# Mutating an antibody Fv against a bacterial MoaD/ThiS family protein

The target is a bacterial protein of the MoaD/ThiS family, small ubiquitin-like proteins best known as sulfur carriers. The binder is an antibody Fv, a paired VH and VL. All structures and binding outcomes described here were computed, not measured in a laboratory.

Target: MNDTVDQTVEVKVELFGRARIAADRREVTVVVPNRAGARDVAAALLESCPELEGLAVLEDGSGLLESYTLNLNGTTFIGESPVPIEPGDTLLLFSSQAGG

Starting design: VH: DVQLQESGPSLVKPSQTLSLTCSVTGDVSLIDHLSWIRKFPGNRLEYMGYVLDTGVPLYNPSLKSRISITRDTSKNQYYLDLNSVTTEDTATYYCANDDLDYWGQGTLVTVSA VL: DIVLTQSPATLSVTPGNSVSLSCRASQSVYENLHWYQQKSHESPRLLIKYVSTLESGIPSRFSGSGSGTDFTLSINSVETEDFGMYFCQQDEYLPLTFGGGTKLEIK

In silico complex, binder last:
């Protein structure tokens, strides 16, 4: 099996709180680079689920609102630095009182 | 309709691991994510965490160093392990779906020397 | 963590009278607030989701209102089957949290 640089991957984003309400579903599927940071995921979310604009995703798609947190597989927080994303991975998008 | 049933020991000694099973029967397609909740003496409820249908867990940070939630899809069973328990972990433990509208009957676990 | 404060802790009522139960959040949970009933020796039962939407099979004498930080569960003309514990629960912020409960009992 090969891994190519610049390949994209479909991943599930589990939604919580107001993001779940706005999307009217628990999860959405997005297409991201196989190395993705929070900005990549925010842009993909806005494309797949425009209802998140101004809610979890900044209006220009450049990132997540400050109070939102993105986590990979329940183990790794995703910030500005890209991390590997593989088929079958799950992203978690939620808000926390600690400001994201 | 779907049925959830918790099972496991009712008495656990301090410092041991509390291990519970949630068995799902009936229309198992109604349960794709599974949550664990506990109710302490005095009626305080605490959401412990859940496991997604992919096996990915999400835990309450207060428990993250001690908790493991897993599943066996071939058996339609979900498992809770809580390590290093103290008497403060005495509670009734419930499993429920992620919308928290289908609940098991609950099982009381007492942590006592 | 988001603290949900329910009041009163205990509410005594004669069947046929109406009551209101309060839930106050430590910060806004918007409309991500749900209500549960738990009778003795039973599991919690979802009554109302998203502030005001009655769950299927719940009698219309139950209603919910509020937003942000202040929420109310109302029971119009309480029946004997309504006695038990009532909890609010929020799912805007992780971890999910529950209120401390209000016990509804016969006067």
């Amino acid at each position: 099996m090969n891994d190519t640089v610049d390949q994209t991957v479909e991943v599930k984003v589990e939604l919580f709180g107001r993001a779940r309400i706005a999307a009217d579903r628990r999860e959405v599927t997005v297409v991201v680079p196989n190395r993705a940071g929070a900005r990549d995921v925010a842009a993909a979310l806005l494309e797949s689920c425009p209802e998140l604009e101004g809610l979890a995703v900044l209006e220009d798609g450049s990132g997540l609102l400050e109070s939102y947190t993105l986590n990979l597989n329940g183990t790794t927080f995703i910030g500005e630095s890209p991390v590997p994303i593989e088929p079958g991975d799950t992203l978690l998008l939620f808000s926390s009182q600690a400001g994201g | 309709d779907v049925q959830l049933q918790e099972s496991g020991p009712s008495l656990v000694k301090p410092s041991q691991t509390l291990s519970l099973t949630c068995s799902v029967t009936g229309d198992v397609s109604l349960i794709d994510h599974l949550s664990w909740i506990r109710k302490f003496p005095g009626n305080r409820l605490e959401y412990m965490g859940y496991v997604l249908d992919t096996g990915v867990p999400l835990y309450n940070p207060s428990l993250k160093s001690r908790i493991s939630i897993t599943r066996d899809t071939s058996k339609n069973q979900y498992y809770l392990d809580l390590n290093s328990v103290t008497t403060e972990d005495t509670a009734t433990y419930y499993c429920a779906n992620d919308d928290l509208d289908y609940w098991g009957q609950g099982t009381l676990v007492t942590v006592s020397a | 963590d988001i603290v949900l404060t329910q009041s009163p802790a205990t509410l005594s009522v004669t069947p046929g009278n109406s009551v209101s139960l309060s839930c106050r959040a430590s910060q806004s949970v918007y409309e991500n607030l749900h209500w549960y009933q738990q009778k003795s020796h039973e599991s919690p039962r979802l009554l109302i989701k998203y502030v005001s939407t009655l769950e299927s099979g719940i009698p219309s004498r139950f209603s919910g209102s509020g937003s942000g930080t202040d929420f109310t569960l109302s029971i119009n003309s309480v029946e004997t089957e309504d006695f038990g514990m009532y909890f609010c629960q929020q799912d805007e912020y992780l971890p999910l949290t529950f209120g401390g409960g209000t016990k509804l009992e016969i006067k």

Binder residues are numbered sequentially along each chain, not by an antibody scheme.

In the starting model, both chains sat on a target surface that mixes greasy and charged patches. VH covered one side. Its acidic residues D32, D98 and D99 formed salt bridges with the target's R26, and D53 formed one with K12. Y50 and L58 rested on the target's F16, L52 lay against E14 and T90, V56 touched N73, and H33 hydrogen-bonded to E14. VL covered the other side. Y30 and E92 both held the target's R18, N32 and Y50 reached I21, and L94 sat between F16 and F94 while its backbone paired with S95. Y93 rested on S95 and S96, and the chain's first residues and Q27 met Q97.

Each design below was compared with its parent, the best-predicted design up to that point.

1. The first design carried VH L58H. As a variant of the parent, it was predicted to be a weaker binder of the target. In the parent, L58 lay against the target's F16; the histidine turned up against L92 instead. VH L52 also lost its contact with E14, and VL N32 its contact with I21, while VL E92 gained a hydrogen bond to S95. A likely reason is that a more polar side chain gave up a greasy contact with F16 without an equal return. The parent stayed as it was.

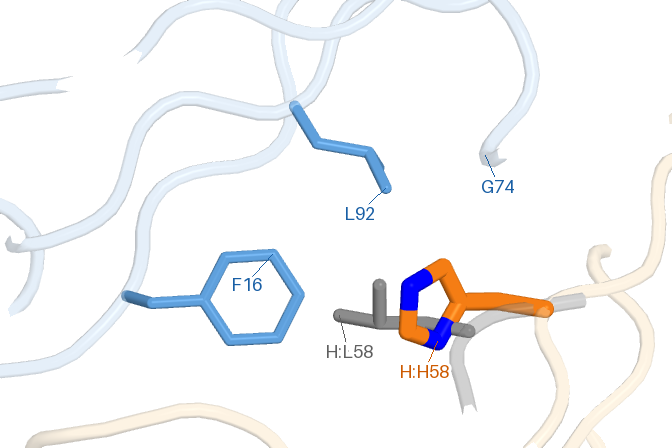
Close-up of VH L58H with the target's F16, G74 and L92; the old side chain is gray, the new one orange and the target's residues blue. Throughout, dashed lines are the polar contacts of just the one model drawn; only those that persist from model to model count as bonds in the text.

2. Next came VH V56L + VH P57I + VL Y30G. Under this variant, interaction with the target was predicted to be strongly disfavoured. The parent's V56 touched N73, P57 only grazed N73 and G74, and Y30 both hydrogen-bonded to R18 and lay against it. The model gave no trustworthy placement for the mutant, so its new contacts can't be read. Glycine has no side chain with which to hold R18, which may have contributed, but the three mutations weren't separated. The parent was kept.

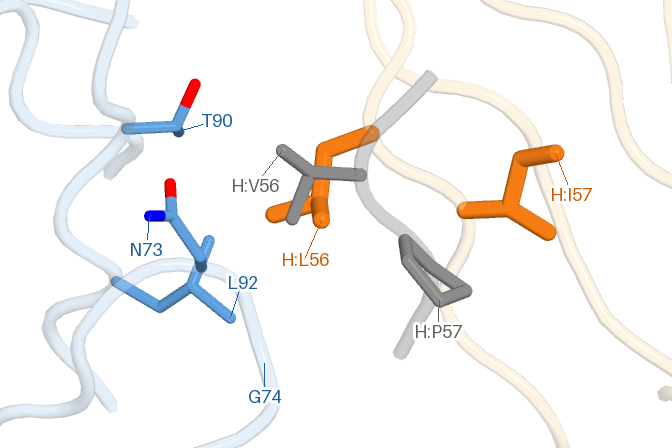
Close-up of VH V56L and P57I with the target's N73, G74, T90 and L92.

3. This design combined VH H33R + VH D99Q + VL Y50V. In silico, its affinity declined sharply relative to the parent. H33 had hydrogen-bonded to the target's E14, D99 had formed a salt bridge with R26, and VL Y50 had covered I21. Again the complex could not be modelled reliably. Glutamine is uncharged, so D99Q gives up the charge pairing with R26; that is a plausible part of the loss, though not an isolated one. The parent carried on unchanged.

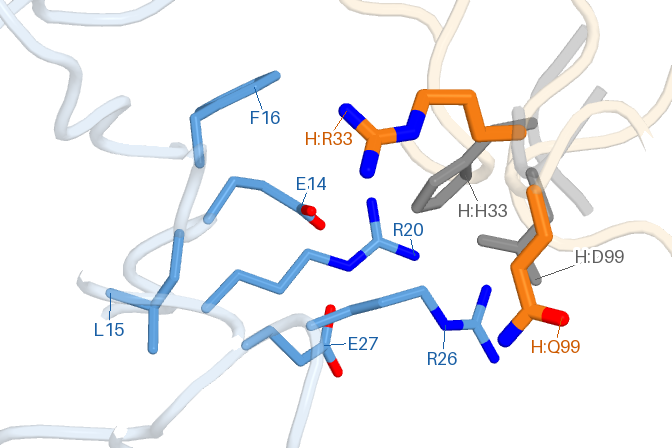
Close-up of VH H33R and D99Q with the target's E14, L15, F16, R20, R26 and E27.

4. VH P57T was tried alone. Of the two, parent and variant, neither was predicted to be the better binder. Proline and threonine alike made only slight contact with N73 and G74. Elsewhere, VL E92 gained a hydrogen bond to S95, while VL L94 lost its backbone pairing with that same residue and Q27 no longer lay against Q97. A side chain at the edge of the interface probably has little leverage. The mutation wasn't carried forward.

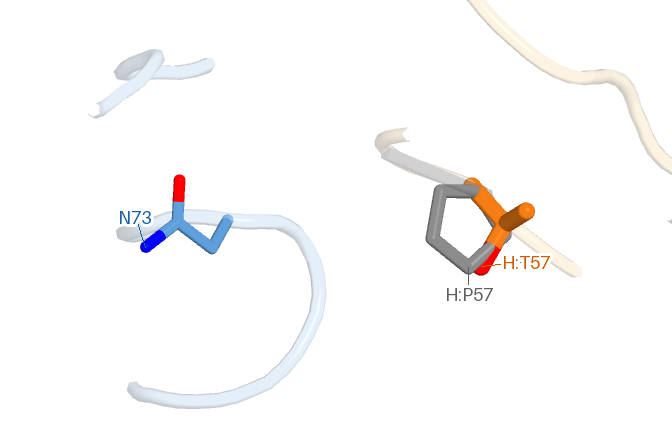
Close-up of VH P57T with the target's N73.

5. Here VH L58H returned, joined by VL N32L + VL V51T. As a variant of the parent, this design was predicted to be a far stronger binder of the target. H58 now lay against both L92 and F94. VL N32 had touched G17 and I21; L32 kept both and added R18. Residue 51 had no steady target contact before or after. Two contacts disappeared: the close approach of VH D98 to the like-charged E14, and the backbone pairing of VL D91 with G17. Leucine's greasier side chain suits I21 better than asparagine's, a reasonable inference, but N32L and V51T were never tested apart. All three mutations entered the new parent.

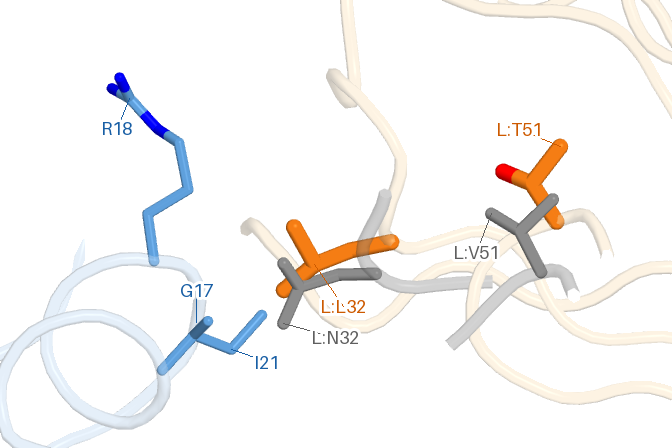
Close-up of VL N32L and V51T with the target's G17, R18 and I21.

6. On that new parent, the next design carried VH V56I + VH H58Y + VL Y30F. Interaction with the target was predicted to be essentially unaffected. I56 stayed on N73 as V56 had. Y58 only grazed F94, where H58 had rested on L92 and F94. F30 lost the hydrogen bond to R18 but still lay against it. The aromatic ring at VL 30 may matter more than its hydroxyl, although offsetting effects among the three can't be excluded. None was carried forward.

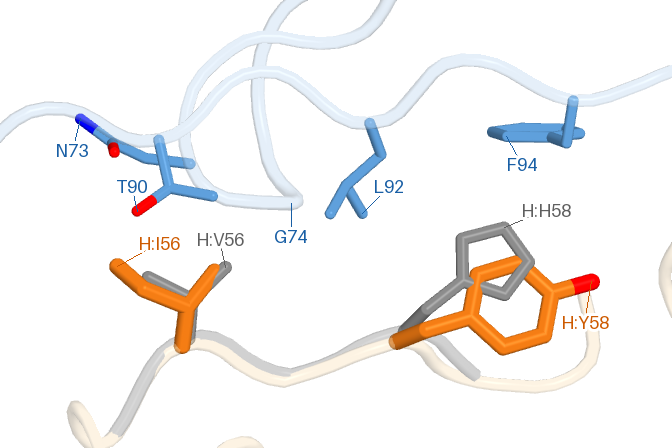
Close-up of VH V56I and H58Y with the target's N73, G74, T90, L92 and F94.

7. The next combination was VH D32G + VH H58N + VL Y93G. In silico, affinity fell far below the parent's. Position 32 made only light contact with R26 either way. N58 kept L92 but lost F94, and G93 barely met S95, where Y93 had covered S95 and S96. VL Q27 also lost its hydrogen bond to Q97, and E92 no longer lay against R18. Losing the large tyrosine side chain probably cost contact area, but the blame can't be divided. The parent stood.

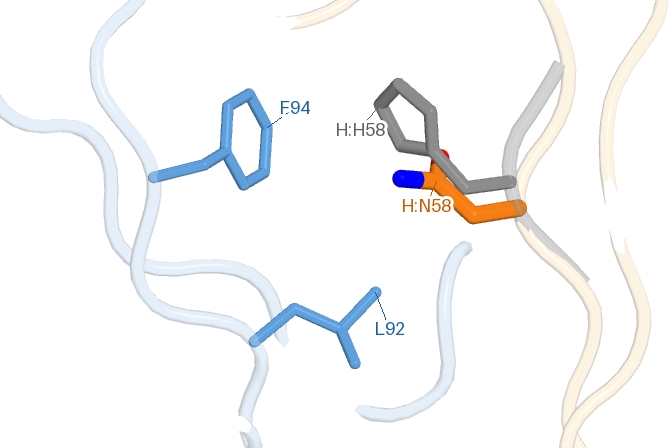
Close-up of VH H58N with the target's L92 and F94.

8. This design carried VH V56P + VH D99G + VL L94F. Of the two, the parent was predicted to be the better binder by a wide margin. In the parent, V56 touched N73, D99 was salt-bridged to R26, and L94 contacted F16 and F94 while its backbone paired with S95. The mutant's position on the target was too uncertain to interpret. D99G removes a negative charge that had faced an arginine, one possible factor among three. The parent was retained.

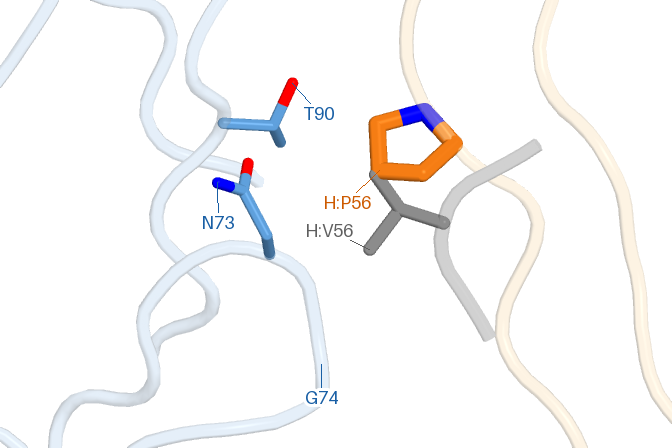
Close-up of VH V56P with the target's N73, G74 and T90.

9. Then came VH L52Y + VH D99E + VL L94Y. As a variant of the parent, it was predicted to be a much weaker binder. Y52 still lay on E14. E99 kept its negative charge but only brushed R26, losing the salt bridge, while VH D32 gained one there. Y94 kept its backbone pairing with S95 but lost F16 and F94, although VL Y93 picked up Q97. The lost greasy contacts at VL 94 are a likely contributor, not a proven one. Nothing was carried forward.

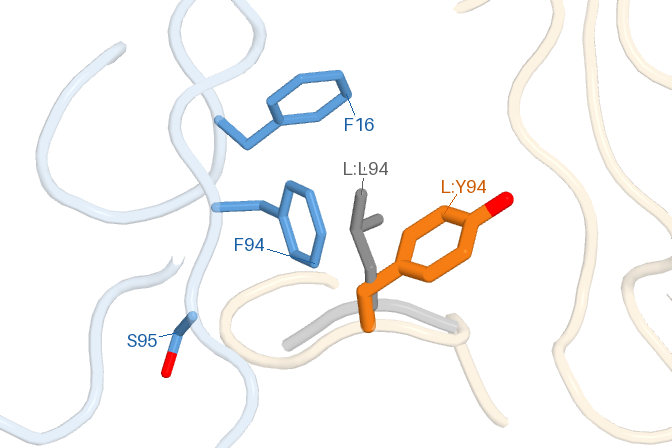
Close-up of VL L94Y with the target's F16, F94 and S95.

10. VL Y30R was tested alone. Interaction with the target was predicted to be strongly disfavoured. The parent's Y30 hydrogen-bonded to the target's R18 and lay against it; with arginine there, no dependable arrangement of the complex emerged. Two positive charges facing each other would be expected to repel. Tyrosine stayed.

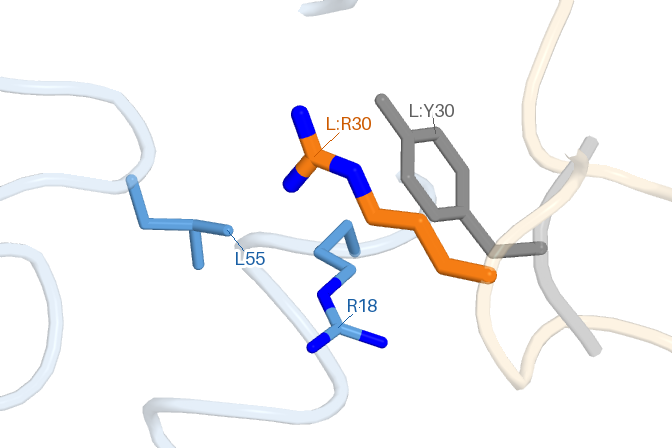
Close-up of VL Y30R with the target's R18 and L55.

11. VL Y30W came next, again alone. In silico, its affinity was on par with the parent's. The tryptophan lost the hydrogen bond to R18 but still rested against it. This fits the idea that a broad aromatic side chain can satisfy the arginine without that bond. With no predicted gain, the parent kept its tyrosine.

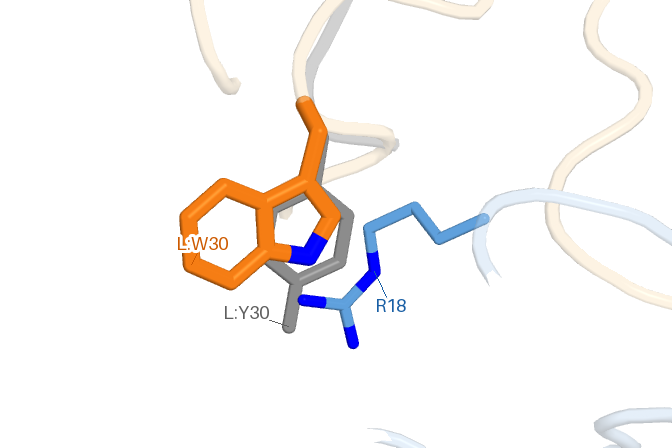
Close-up of VL Y30W with the target's R18.

12. The same position was then changed by VL Y30N. Of the two, the parent was predicted to be far the better binder. Y30's contacts with R18 could not be compared with asparagine's, because the mutant complex was not modelled with confidence. Asparagine is polar but small and has no aromatic ring, which may leave R18 poorly covered. The parent remained.

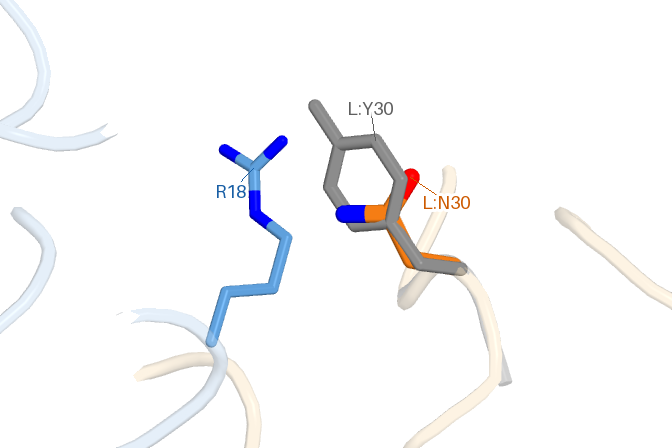
Close-up of VL Y30N with the target's R18.

13. This design combined VH T54S + VL Y50R + VL D91L. As a variant of the parent, it was predicted to be a weaker binder. The contacts hardly moved: S54 kept a slight touch on T90 but lost the one on K12, R50 still lay on I21, and L91 grazed G17 as D91 had. VL E92 even gained a hydrogen bond to S95. The contacts don't explain the decline, though both VL mutations make the binder more positive near an arginine-bearing surface, a possible cause. None was kept.

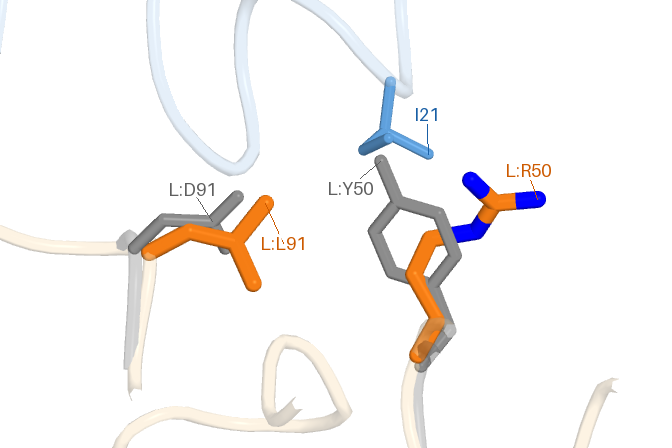
Close-up of VL Y50R and D91L with the target's I21.

14. VH Y50F was a single mutation. Interaction with the target was predicted to be favoured over the parent. Tyrosine and phenylalanine both lay against F16, and no other contact change stood out. The two differ by one hydroxyl, which had no recorded hydrogen bond to the target, so a greasier ring against F16 is the likeliest reason. F50 joined the parent.

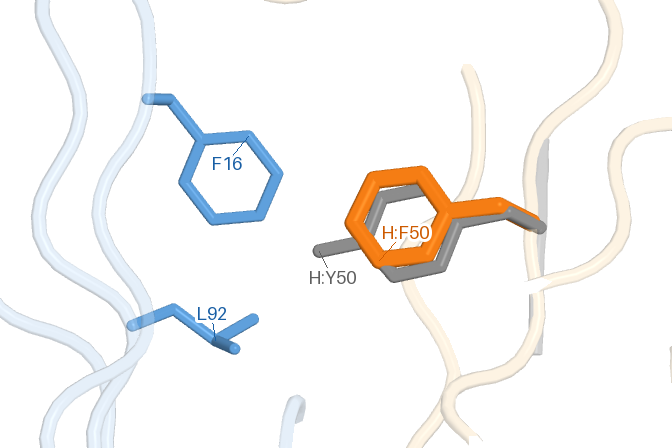
Close-up of VH Y50F with the target's F16 and L92.

15. VL L94F was now tried by itself. In silico, affinity declined relative to the parent. L94 had touched both F16 and F94; F94 of the binder kept the target's F94 and the backbone pairing with S95 but lost F16. The bulkier ring apparently fitted less well between the two target phenylalanines. Leucine stayed.

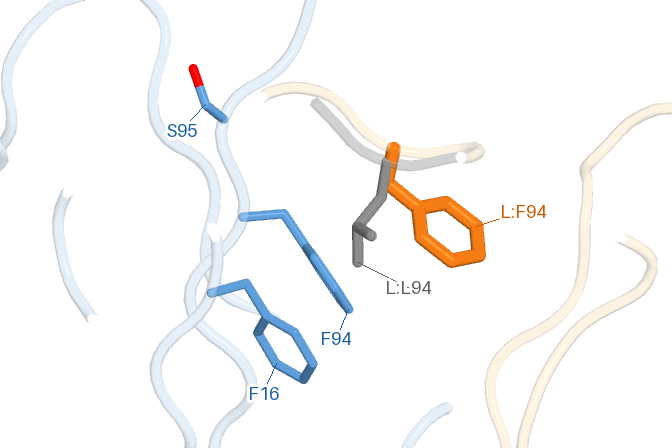
Close-up of VL L94F with the target's F16, F94 and S95.

The best-predicted design was therefore the parent from the fourteenth round, with VH Y50F and L58H and VL N32L and V51T. It was predicted to bind far better than the start.

Final design: VH: DVQLQESGPSLVKPSQTLSLTCSVTGDVSLIDHLSWIRKFPGNRLEYMGFVLDTGVPHYNPSLKSRISITRDTSKNQYYLDLNSVTTEDTATYYCANDDLDYWGQGTLVTVSA VL: DIVLTQSPATLSVTPGNSVSLSCRASQSVYELLHWYQQKSHESPRLLIKYTSTLESGIPSRFSGSGSGTDFTLSINSVETEDFGMYFCQQDEYLPLTFGGGTKLEIK

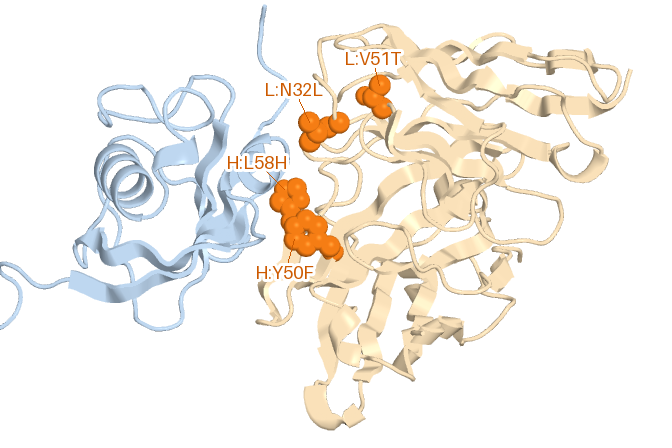
The whole final complex, with the target pale blue, the binder pale orange and the side chains that differ from the start shown as orange spheres.

What does this target want from a binder? The predictions favor greasy side chains around F16, F94 and I21. At VH 50, phenylalanine was preferred to tyrosine. At VL 94, leucine was preferred to phenylalanine, and tyrosine appeared only in a failing combination. Leucine at VL 32 belonged to the most improved design, though its share of the gain is unproven.

The target's arginines want different partners. R18 favors an aromatic residue at VL 30: tryptophan matched tyrosine, phenylalanine was tolerated in a combination, and arginine and asparagine each did badly alone. E92 of VL also holds R18 through a salt bridge and was never varied. For R26, aspartate at VH 99 looks worth keeping, since glutamine, glycine and glutamate all appeared in much weaker designs, though always with other mutations.

VH 58 depends on its surroundings: histidine alone was unfavorable in the starting design, yet it was part of the large improvement. VH 57, at the rim, tolerated threonine. The clearest things to avoid are a positive charge or a small polar side chain facing R18, and added bulk at VL 94.